The target is a HEAT repeat protein from Megasphaera sp. UPII 135-E.

Target sequence: MLQLCFNKYNFSDVLSKMAIFSQKSETEIIKSFETLKSFLYNVDFDKLEDSVLSTIIQYSIGLSSHNEKDIRVQATRTIILLCKSKYKELALNQLSKMMDNEIYQIKIEIIYGVYELDFKDNTKKNYIIKKGLVDNHYLIRKAANETKEKININNDTI

Starting nanobody: QVQLVESGGGSVQAGGSLRLSCAASGKTFNLRVMGWFRQAPGKEREGVAALNRKDGSTYYADSVKGRFTVSLDNAKNTVYLQMNSLKPEDTALYYCAARYMSYLGSFWFLIYDYWGQGTQVTVSA

Here is the predicted structure of the unmutated complex.
């Protein structure tokens, strides 16, 4: 009952804000991502309807190419979170593309973000980290090497 | 839905100590990292210290290692910054920040989701 109320209430508010995103100021777009993150951190992805998840990931992917860096950052963080959903392949593919053409700050967020995620099949996660290992920017290579080393340590400590 | 409120700022003479507090309220359960930042006049904001709430690990800027200590009271959702051996160059507006994602390697000062309004620290010669 409580979970149903949160999902229903949050969905309507989220969808309403997304329906008019093309007319929103940068501040309103940032606030929409704050609302969206709060919702997604408190919901069971397996219980969300496909139409809701599809809308959220399309919104986030669309805004991941915005001119304003701060909006791209918020979109990126949401796409990373959506890697926990049934749309993980779409999310991971977008993050992989962003490893080719983003600023170093966003690439570092992608590397750290995907490291934190556990998958049954880590092939795409490892591919993203591998892109970081050979990036032209030394800070990205440093971040990627750190996550690679942490993976080895965590496997040894269990 | 998260609010961070700093307190404990003030004026002290060089060599003195201050303890800053940051109380977090709202939906804080999934916040994994809390940290301290500072901004001196005419300078860019810089990371000071951070603490991972889940594993207790900490990170410090080189300029404050050995002088500053970050700690946490999980029951109160409050992070502290104990500042000892203060220098005039520590004068700044100090901000608390919090993050959902838990991993913070060498770039522990990036990727924060929430920020406080800041508390002023002034260290006179």
């Amino acid at each position: 009952m409580l979970q149903l109320c949160f999902n229903k209430y949050n969905f309507s508010d989220v969808l309403s804000k997304m329906a008019i995103f093309s007319q929103k100021s940068e501040t309103e777009i940032i606030k929409s991502f704050e609302t969206l993150k709060s919702f997604l951190y408190n919901v069971d992805f397996d219980k969300l309807e496909d139409s809701v998840l599809s809308t959220i990931i399309q919104y986030s992917i669309g805004l991941s190419s915005h001119n304003e860096k701060d909006i791209r950052v918020q979109a990126t963080r949401t796409i990373i979170l959506l890697c926990k959903s049934k749309y993980k392949e779409l999310a991971l593919n977008q993050l992989s593309k962003m490893m080719d053409n983003e600023i170093y700050q966003i690439k570092i967020e992608i590397i750290y973000g995907v490291y934190e995620l556990d998958f049954k099949d880590n092939t795409k996660k490892n591919y993203i980290i591998k892109k970081g290992l050979v990036d032209n920017h030394y800070l990205i290579r440093k971040a990627a090497n750190e996550t690679k080393e942490k993976i080895n340590i965590n496997n040894d400590t269990i | 839905q998260v609010q961070l409120v700093e307190s404990g700022g003030g004026s002290v003479q060089a060599g003195g100590s201050l303890r800053l507090s940051c109380a977090a309220s709202g939906k804080t359960f999934n916040l994994r990292v809390m940290g301290w930042f500072r901004q001196a006049p005419g300078k860019e904001r810089e990371g000071v210290a951070a603490l991972n709430r889940k594993d207790g690990s900490t990170y410090y800027a080189d300029s404050v290692k050995g002088r500053f200590t970050v700690s946490l009271d999980n029951a109160k959702n409050t992070v502290y910054l104990q500042m000892n051996s203060l220098k005039p160059e520590d004068t700044a507006l100090y901000y608390c920040a919090a993050r959902y994602m838990s991993y913070l390697g060498s770039f522990w000062f990036l990727i924060y989701d929430y920020w406080g309004q800041g508390t002023q620290v002034t260290v006179s010669a």

Every structure and binding effect here is computed, not measured.

What happens with tyrosine in place of the binder's Asp113, a CDR3 residue that forms a salt bridge with target Lys37?

Prediction: The variant ranks far worse than the starting design, which remains the incumbent. No reliable pose emerges, perhaps because a neutral ring cannot replace the charge pairing.

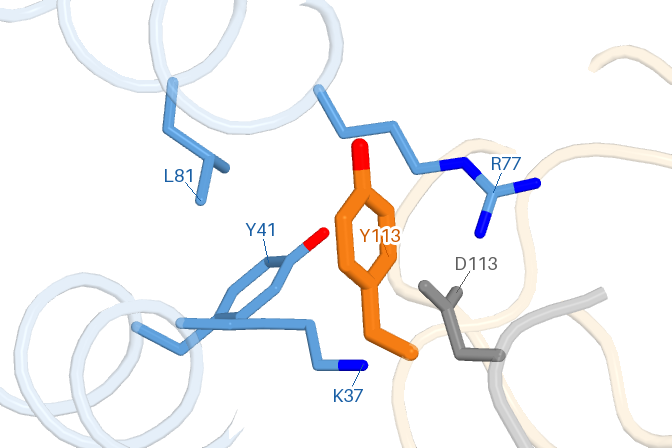
Tyrosine (orange) in place of binder Asp113 (gray), with target Lys37, Tyr41 and Arg77 (blue). Here and below, any dashes link polar atoms that lie close in one sampled model; the text counts only contacts that most of the models share.

Binder Leu110, also in CDR3, rests against target Ile108. How does valine fare in its place?

Prediction: A large loss, with no dependable placement of the binder. Valine is also hydrophobic, but may be too short to reach Ile108.

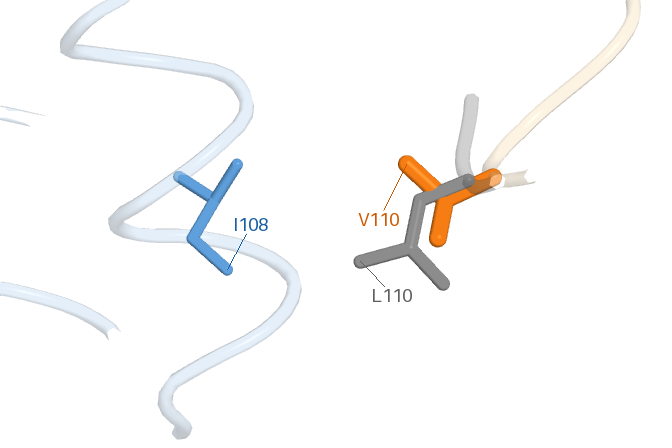
Valine in place of binder Leu110, with target Ile108.

What about lysine in place of CDR3's Tyr103, which lies against target Tyr112, Tyr115 and Lys150?

Prediction: This variant is inferior by the score. Lysine keeps only the contact with target Tyr112, and its positive charge may be unwelcome near Lys150.

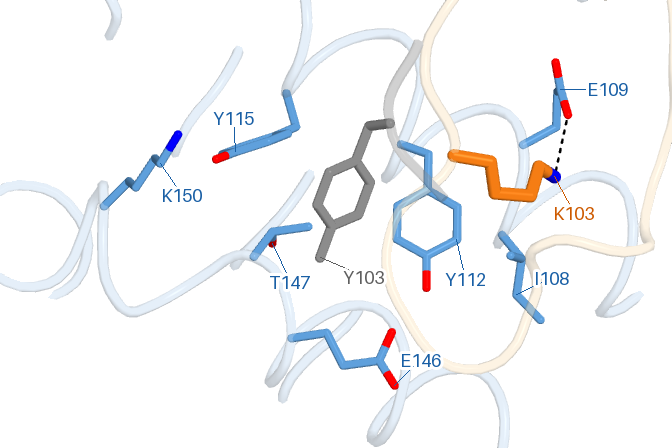
Lysine in place of binder Tyr103, with target Tyr112, Tyr115 and Lys150.

The binder has its own Tyr112, in CDR3, whose backbone hydrogen-bonds to target Arg77. What does aspartate do in its place?

Prediction: Modelled affinity is much lower, and the pose is uncertain. Aspartate could make the same backbone bond, so the ring may matter for supporting the loop.

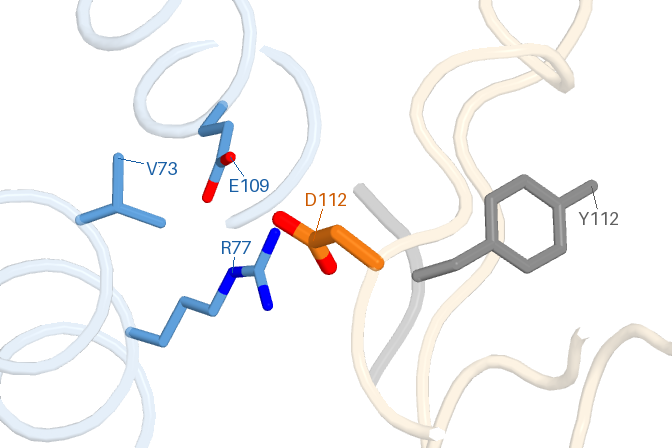
Aspartate in place of binder Tyr112, overlaid on the earlier pose, with target Val73, Arg77 and Glu109.

CDR3's Ile111 contacts target Glu109 and Tyr112. What follows from tyrosine in its place?

Prediction: A gain, making this variant the incumbent. Tyr111 lies against target Val73, Arg77, Gln105 and Glu109, and takes over the backbone hydrogen bond to Arg77 from binder Tyr112. Elsewhere, binder Arg99 gains a salt bridge to Glu109, and binder Asn30 settles against target Tyr41. A broad ring with a polar tip probably suits this partly polar patch.

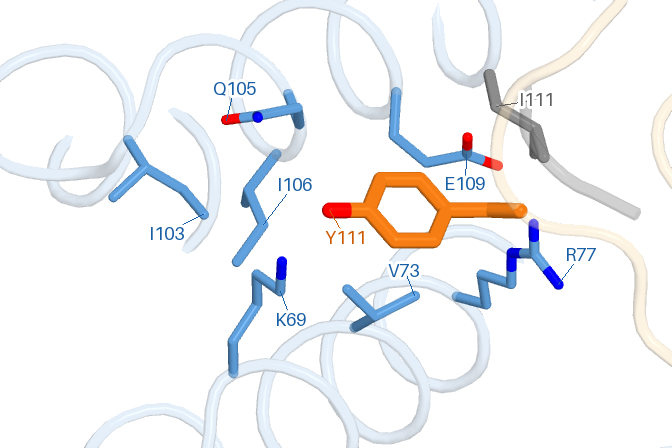
Tyrosine in place of binder Ile111, with target Val73, Arg77, Gln105 and Glu109.

Binder Tyr112 now only grazes target Arg77. What if lysine stands in its place?

Prediction: The variant ranks far worse and has no convincing pose. Such slight contact cannot explain this, though a structural role for the ring would fit both substitutions here.

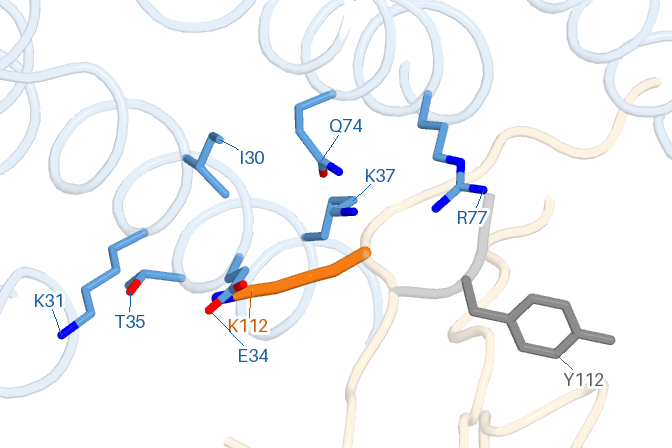
Lysine in place of binder Tyr112, overlaid on the earlier pose, with target Glu34, Lys37 and Arg77.

In this incumbent, binder Asp113 forms salt bridges with both Lys37 and Arg77 of the target. How does tyrosine in its place fare now?

Prediction: It is expected to impair binding severely. The complex cannot be modelled with confidence, consistent with these basic residues needing an acidic partner.

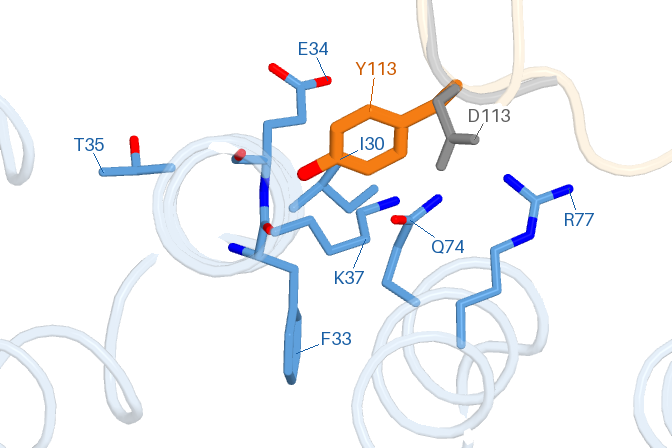
Tyrosine in place of binder Asp113, overlaid on the earlier pose, with target Glu34, Lys37 and Arg77.

What comes of aspartate in place of CDR3's Gly105, which lightly brushes target Tyr112 and Glu146?

Prediction: Far inferior by the score, with no trustworthy pose. The loop may need glycine's flexibility, or Glu146 may repel the added acid.

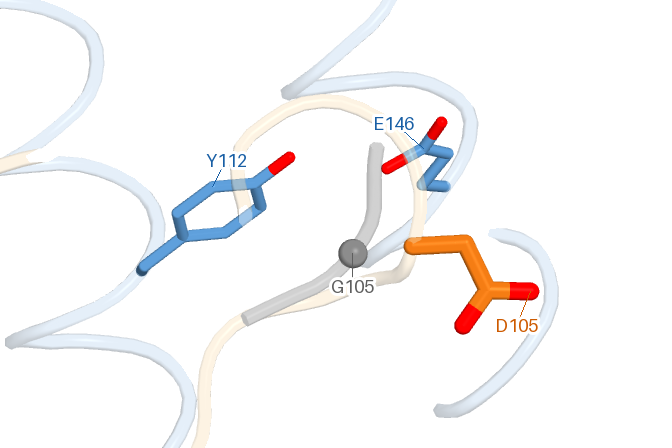
Aspartate in place of binder Gly105, with target Tyr112 and Glu146.

Binder Tyr103 now touches target Tyr112, Tyr115, Glu116, Thr147 and Lys150, and its backbone hydrogen-bonds to Glu116. What happens with aspartate in its place?

Prediction: Computed affinity is higher, and Asp103 joins Tyr111 in the incumbent. The aspartate merely skims target Tyr112, but contacts shift elsewhere. Binder Arg32 gains a salt bridge to Glu116, while binder Met101 and Leu104 meet target Arg77 and Glu109, respectively. Binder Ser106 loses its backbone hydrogen bond to target Tyr112, binder Phe107 leaves that same ring, and binder Leu110 leaves target Ile108.

The benefit probably comes from this rearrangement. Charge near Lys150 might help explain why aspartate and lysine differ, although no salt bridge to it appears.

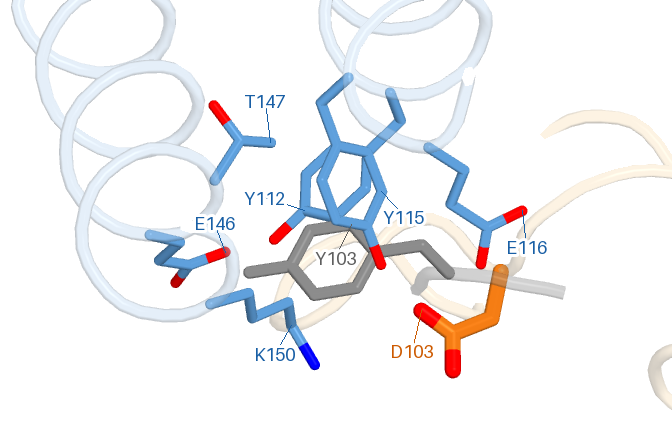
Aspartate in place of binder Tyr103, with target Tyr112, Tyr115, Glu116 and Lys150.

CDR3's Leu104 sits against target Ile108, Glu109 and Tyr112. How does phenylalanine do in its place?

Prediction: A large loss. The ring touches the same residues, so the contacts offer no explanation. Leucine's smaller, branched shape may simply fit better.

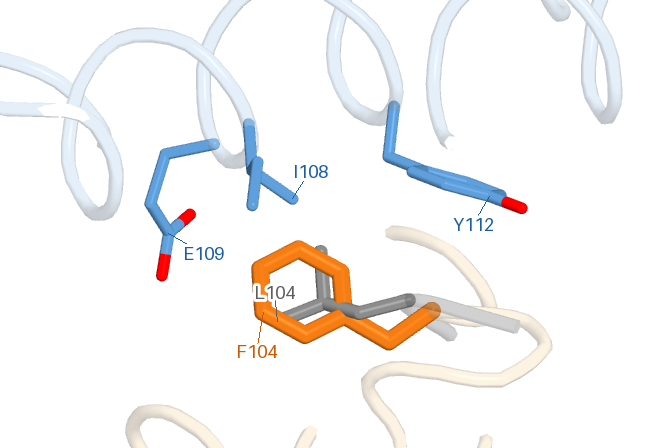
Phenylalanine in place of binder Leu104, with target Ile108, Glu109 and Tyr112.

What about tryptophan in place of Tyr100, the CDR3 residue leaning on target Tyr41?

Prediction: It ranks worse than the incumbent. Tryptophan keeps the Tyr41 contact and also reaches target Lys37, where its bulk might disturb the pairing with binder Asp113.

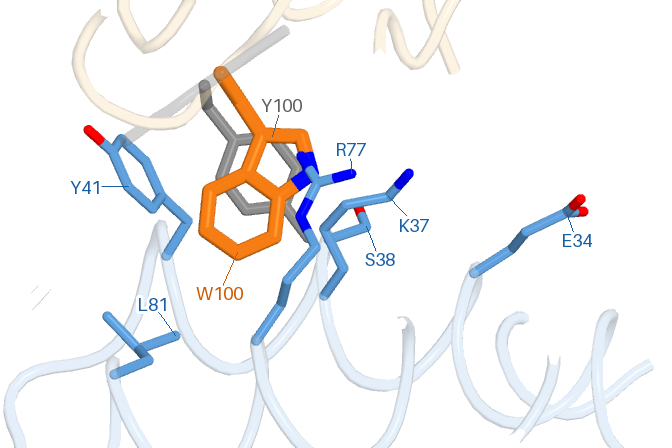
Tryptophan in place of binder Tyr100, with target Lys37 and Tyr41.

CDR3's Phe107 nestles among target Ile108, Leu139, Lys142 and Ala143. What is the effect of asparagine in its place?

Prediction: Expected affinity is lower. Asparagine retains only the Ile108 contact, although binder Tyr111 regains a backbone hydrogen bond to target Arg77. A small polar amide probably covers this largely hydrophobic patch poorly.

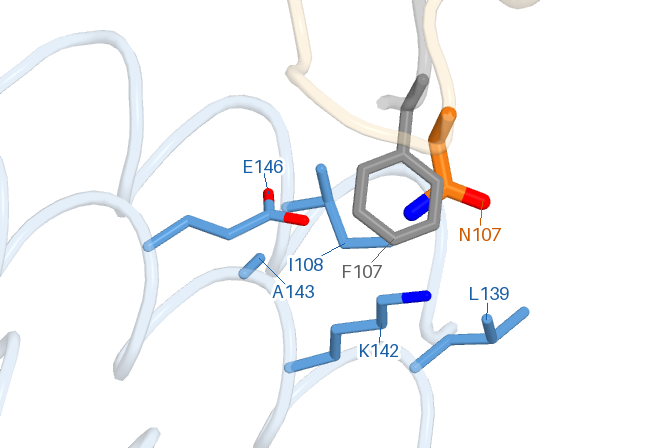
Asparagine in place of binder Phe107, with target Ile108, Leu139, Lys142 and Ala143.

Over in CDR1, what happens with tyrosine in place of Arg32, the salt-bridge partner of target Glu116?

Prediction: The variant is far inferior by the score. Tyrosine finds no lasting contact with the target, suggesting that arginine's charge and reach matter here.

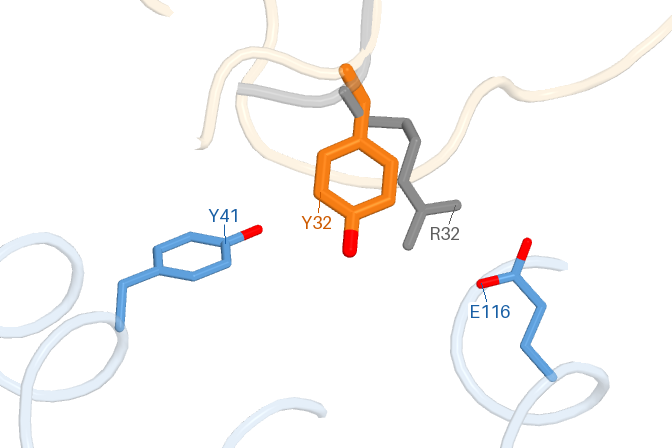
Tyrosine in place of binder Arg32, with target Tyr41 and Glu116.

Binder Tyr111 currently lies against target Val73, Gln105 and Glu109. How does lysine fare in its place?

Prediction: It ranks far worse, and its pose is unresolved. Lysine could in principle pair with Glu109, but it lacks the ring's broad surface and may be repelled by target Arg77.

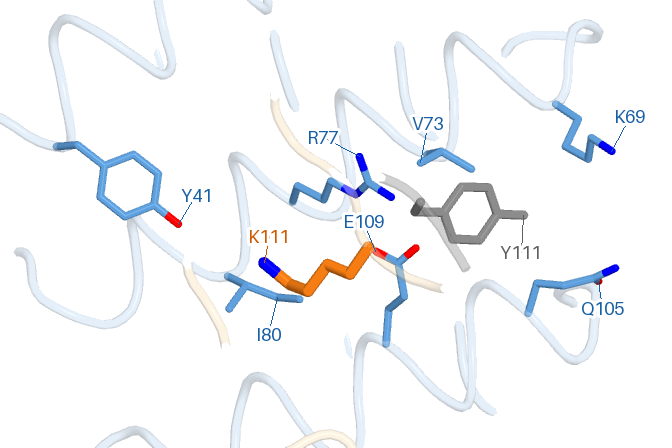
Lysine in place of binder Tyr111, with target Val73, Arg77, Gln105 and Glu109.

What does glycine do in place of CDR2's Lys54, which makes only glancing contact with target Glu116?

Prediction: A loss, so the incumbent stays. Glycine makes no consistent target contact. Removing lysine may cost some longer-range attraction to Glu116, or loosen the loop.

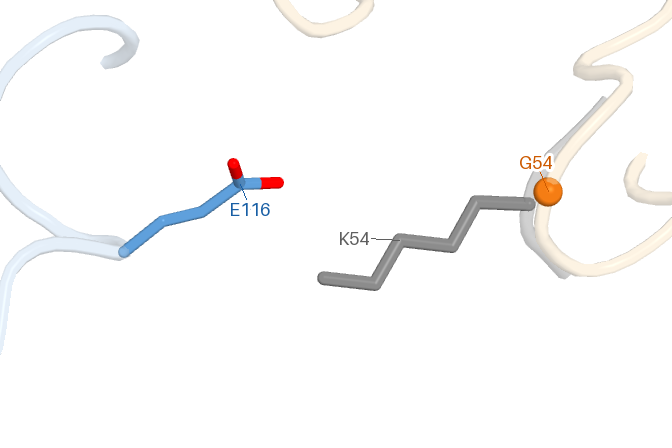
Glycine in place of binder Lys54, with target Glu116.

The best design overall carries tyrosine in place of Ile111 and aspartate in place of Tyr103. It ranks far better than the start, and its interface is predicted with moderate confidence.

Final nanobody: QVQLVESGGGSVQAGGSLRLSCAASGKTFNLRVMGWFRQAPGKEREGVAALNRKDGSTYYADSVKGRFTVSLDNAKNTVYLQMNSLKPEDTALYYCAARYMSDLGSFWFLYYDYWGQGTQVTVSA

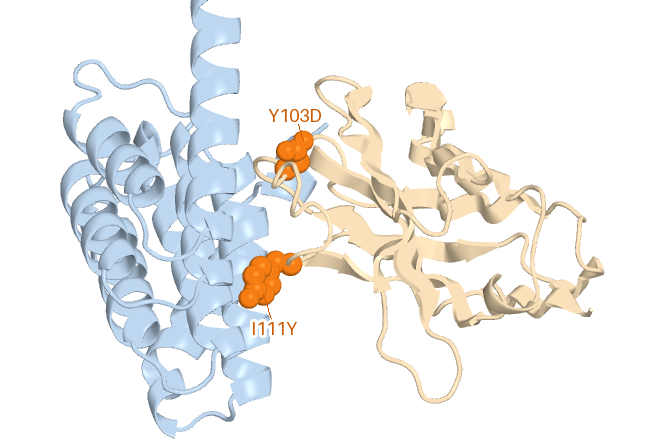
The final complex, with the target pale blue, the binder pale orange, and binder Asp103 and Tyr111 as orange spheres.

The predictions favor a binder that lays CDR3 across the target's helices, with well-fitted side chains doing the packing. Tyrosine at 111 suits target Val73, Gln105 and Glu109, and phenylalanine at 107 suits the patch around target Ile108 and Leu139. Leucine is preferred at binder positions 104 and 110, and tyrosine at 100 against target Tyr41.

They also favor matched charges: binder Asp113 with target Lys37 and Arg77, binder Arg32 with target Glu116 and, though never varied, binder Arg99 with target Glu109. Aspartate at binder position 103 appears to help indirectly.

On the binder, the predictions argue against removing the charges at 32, 54 or 113, enlarging 100 or 104, shrinking 107 or 110, and putting lysine at 103 or 111. They also favor keeping its Gly105 and Tyr112, which may shape the loop while hardly touching the target.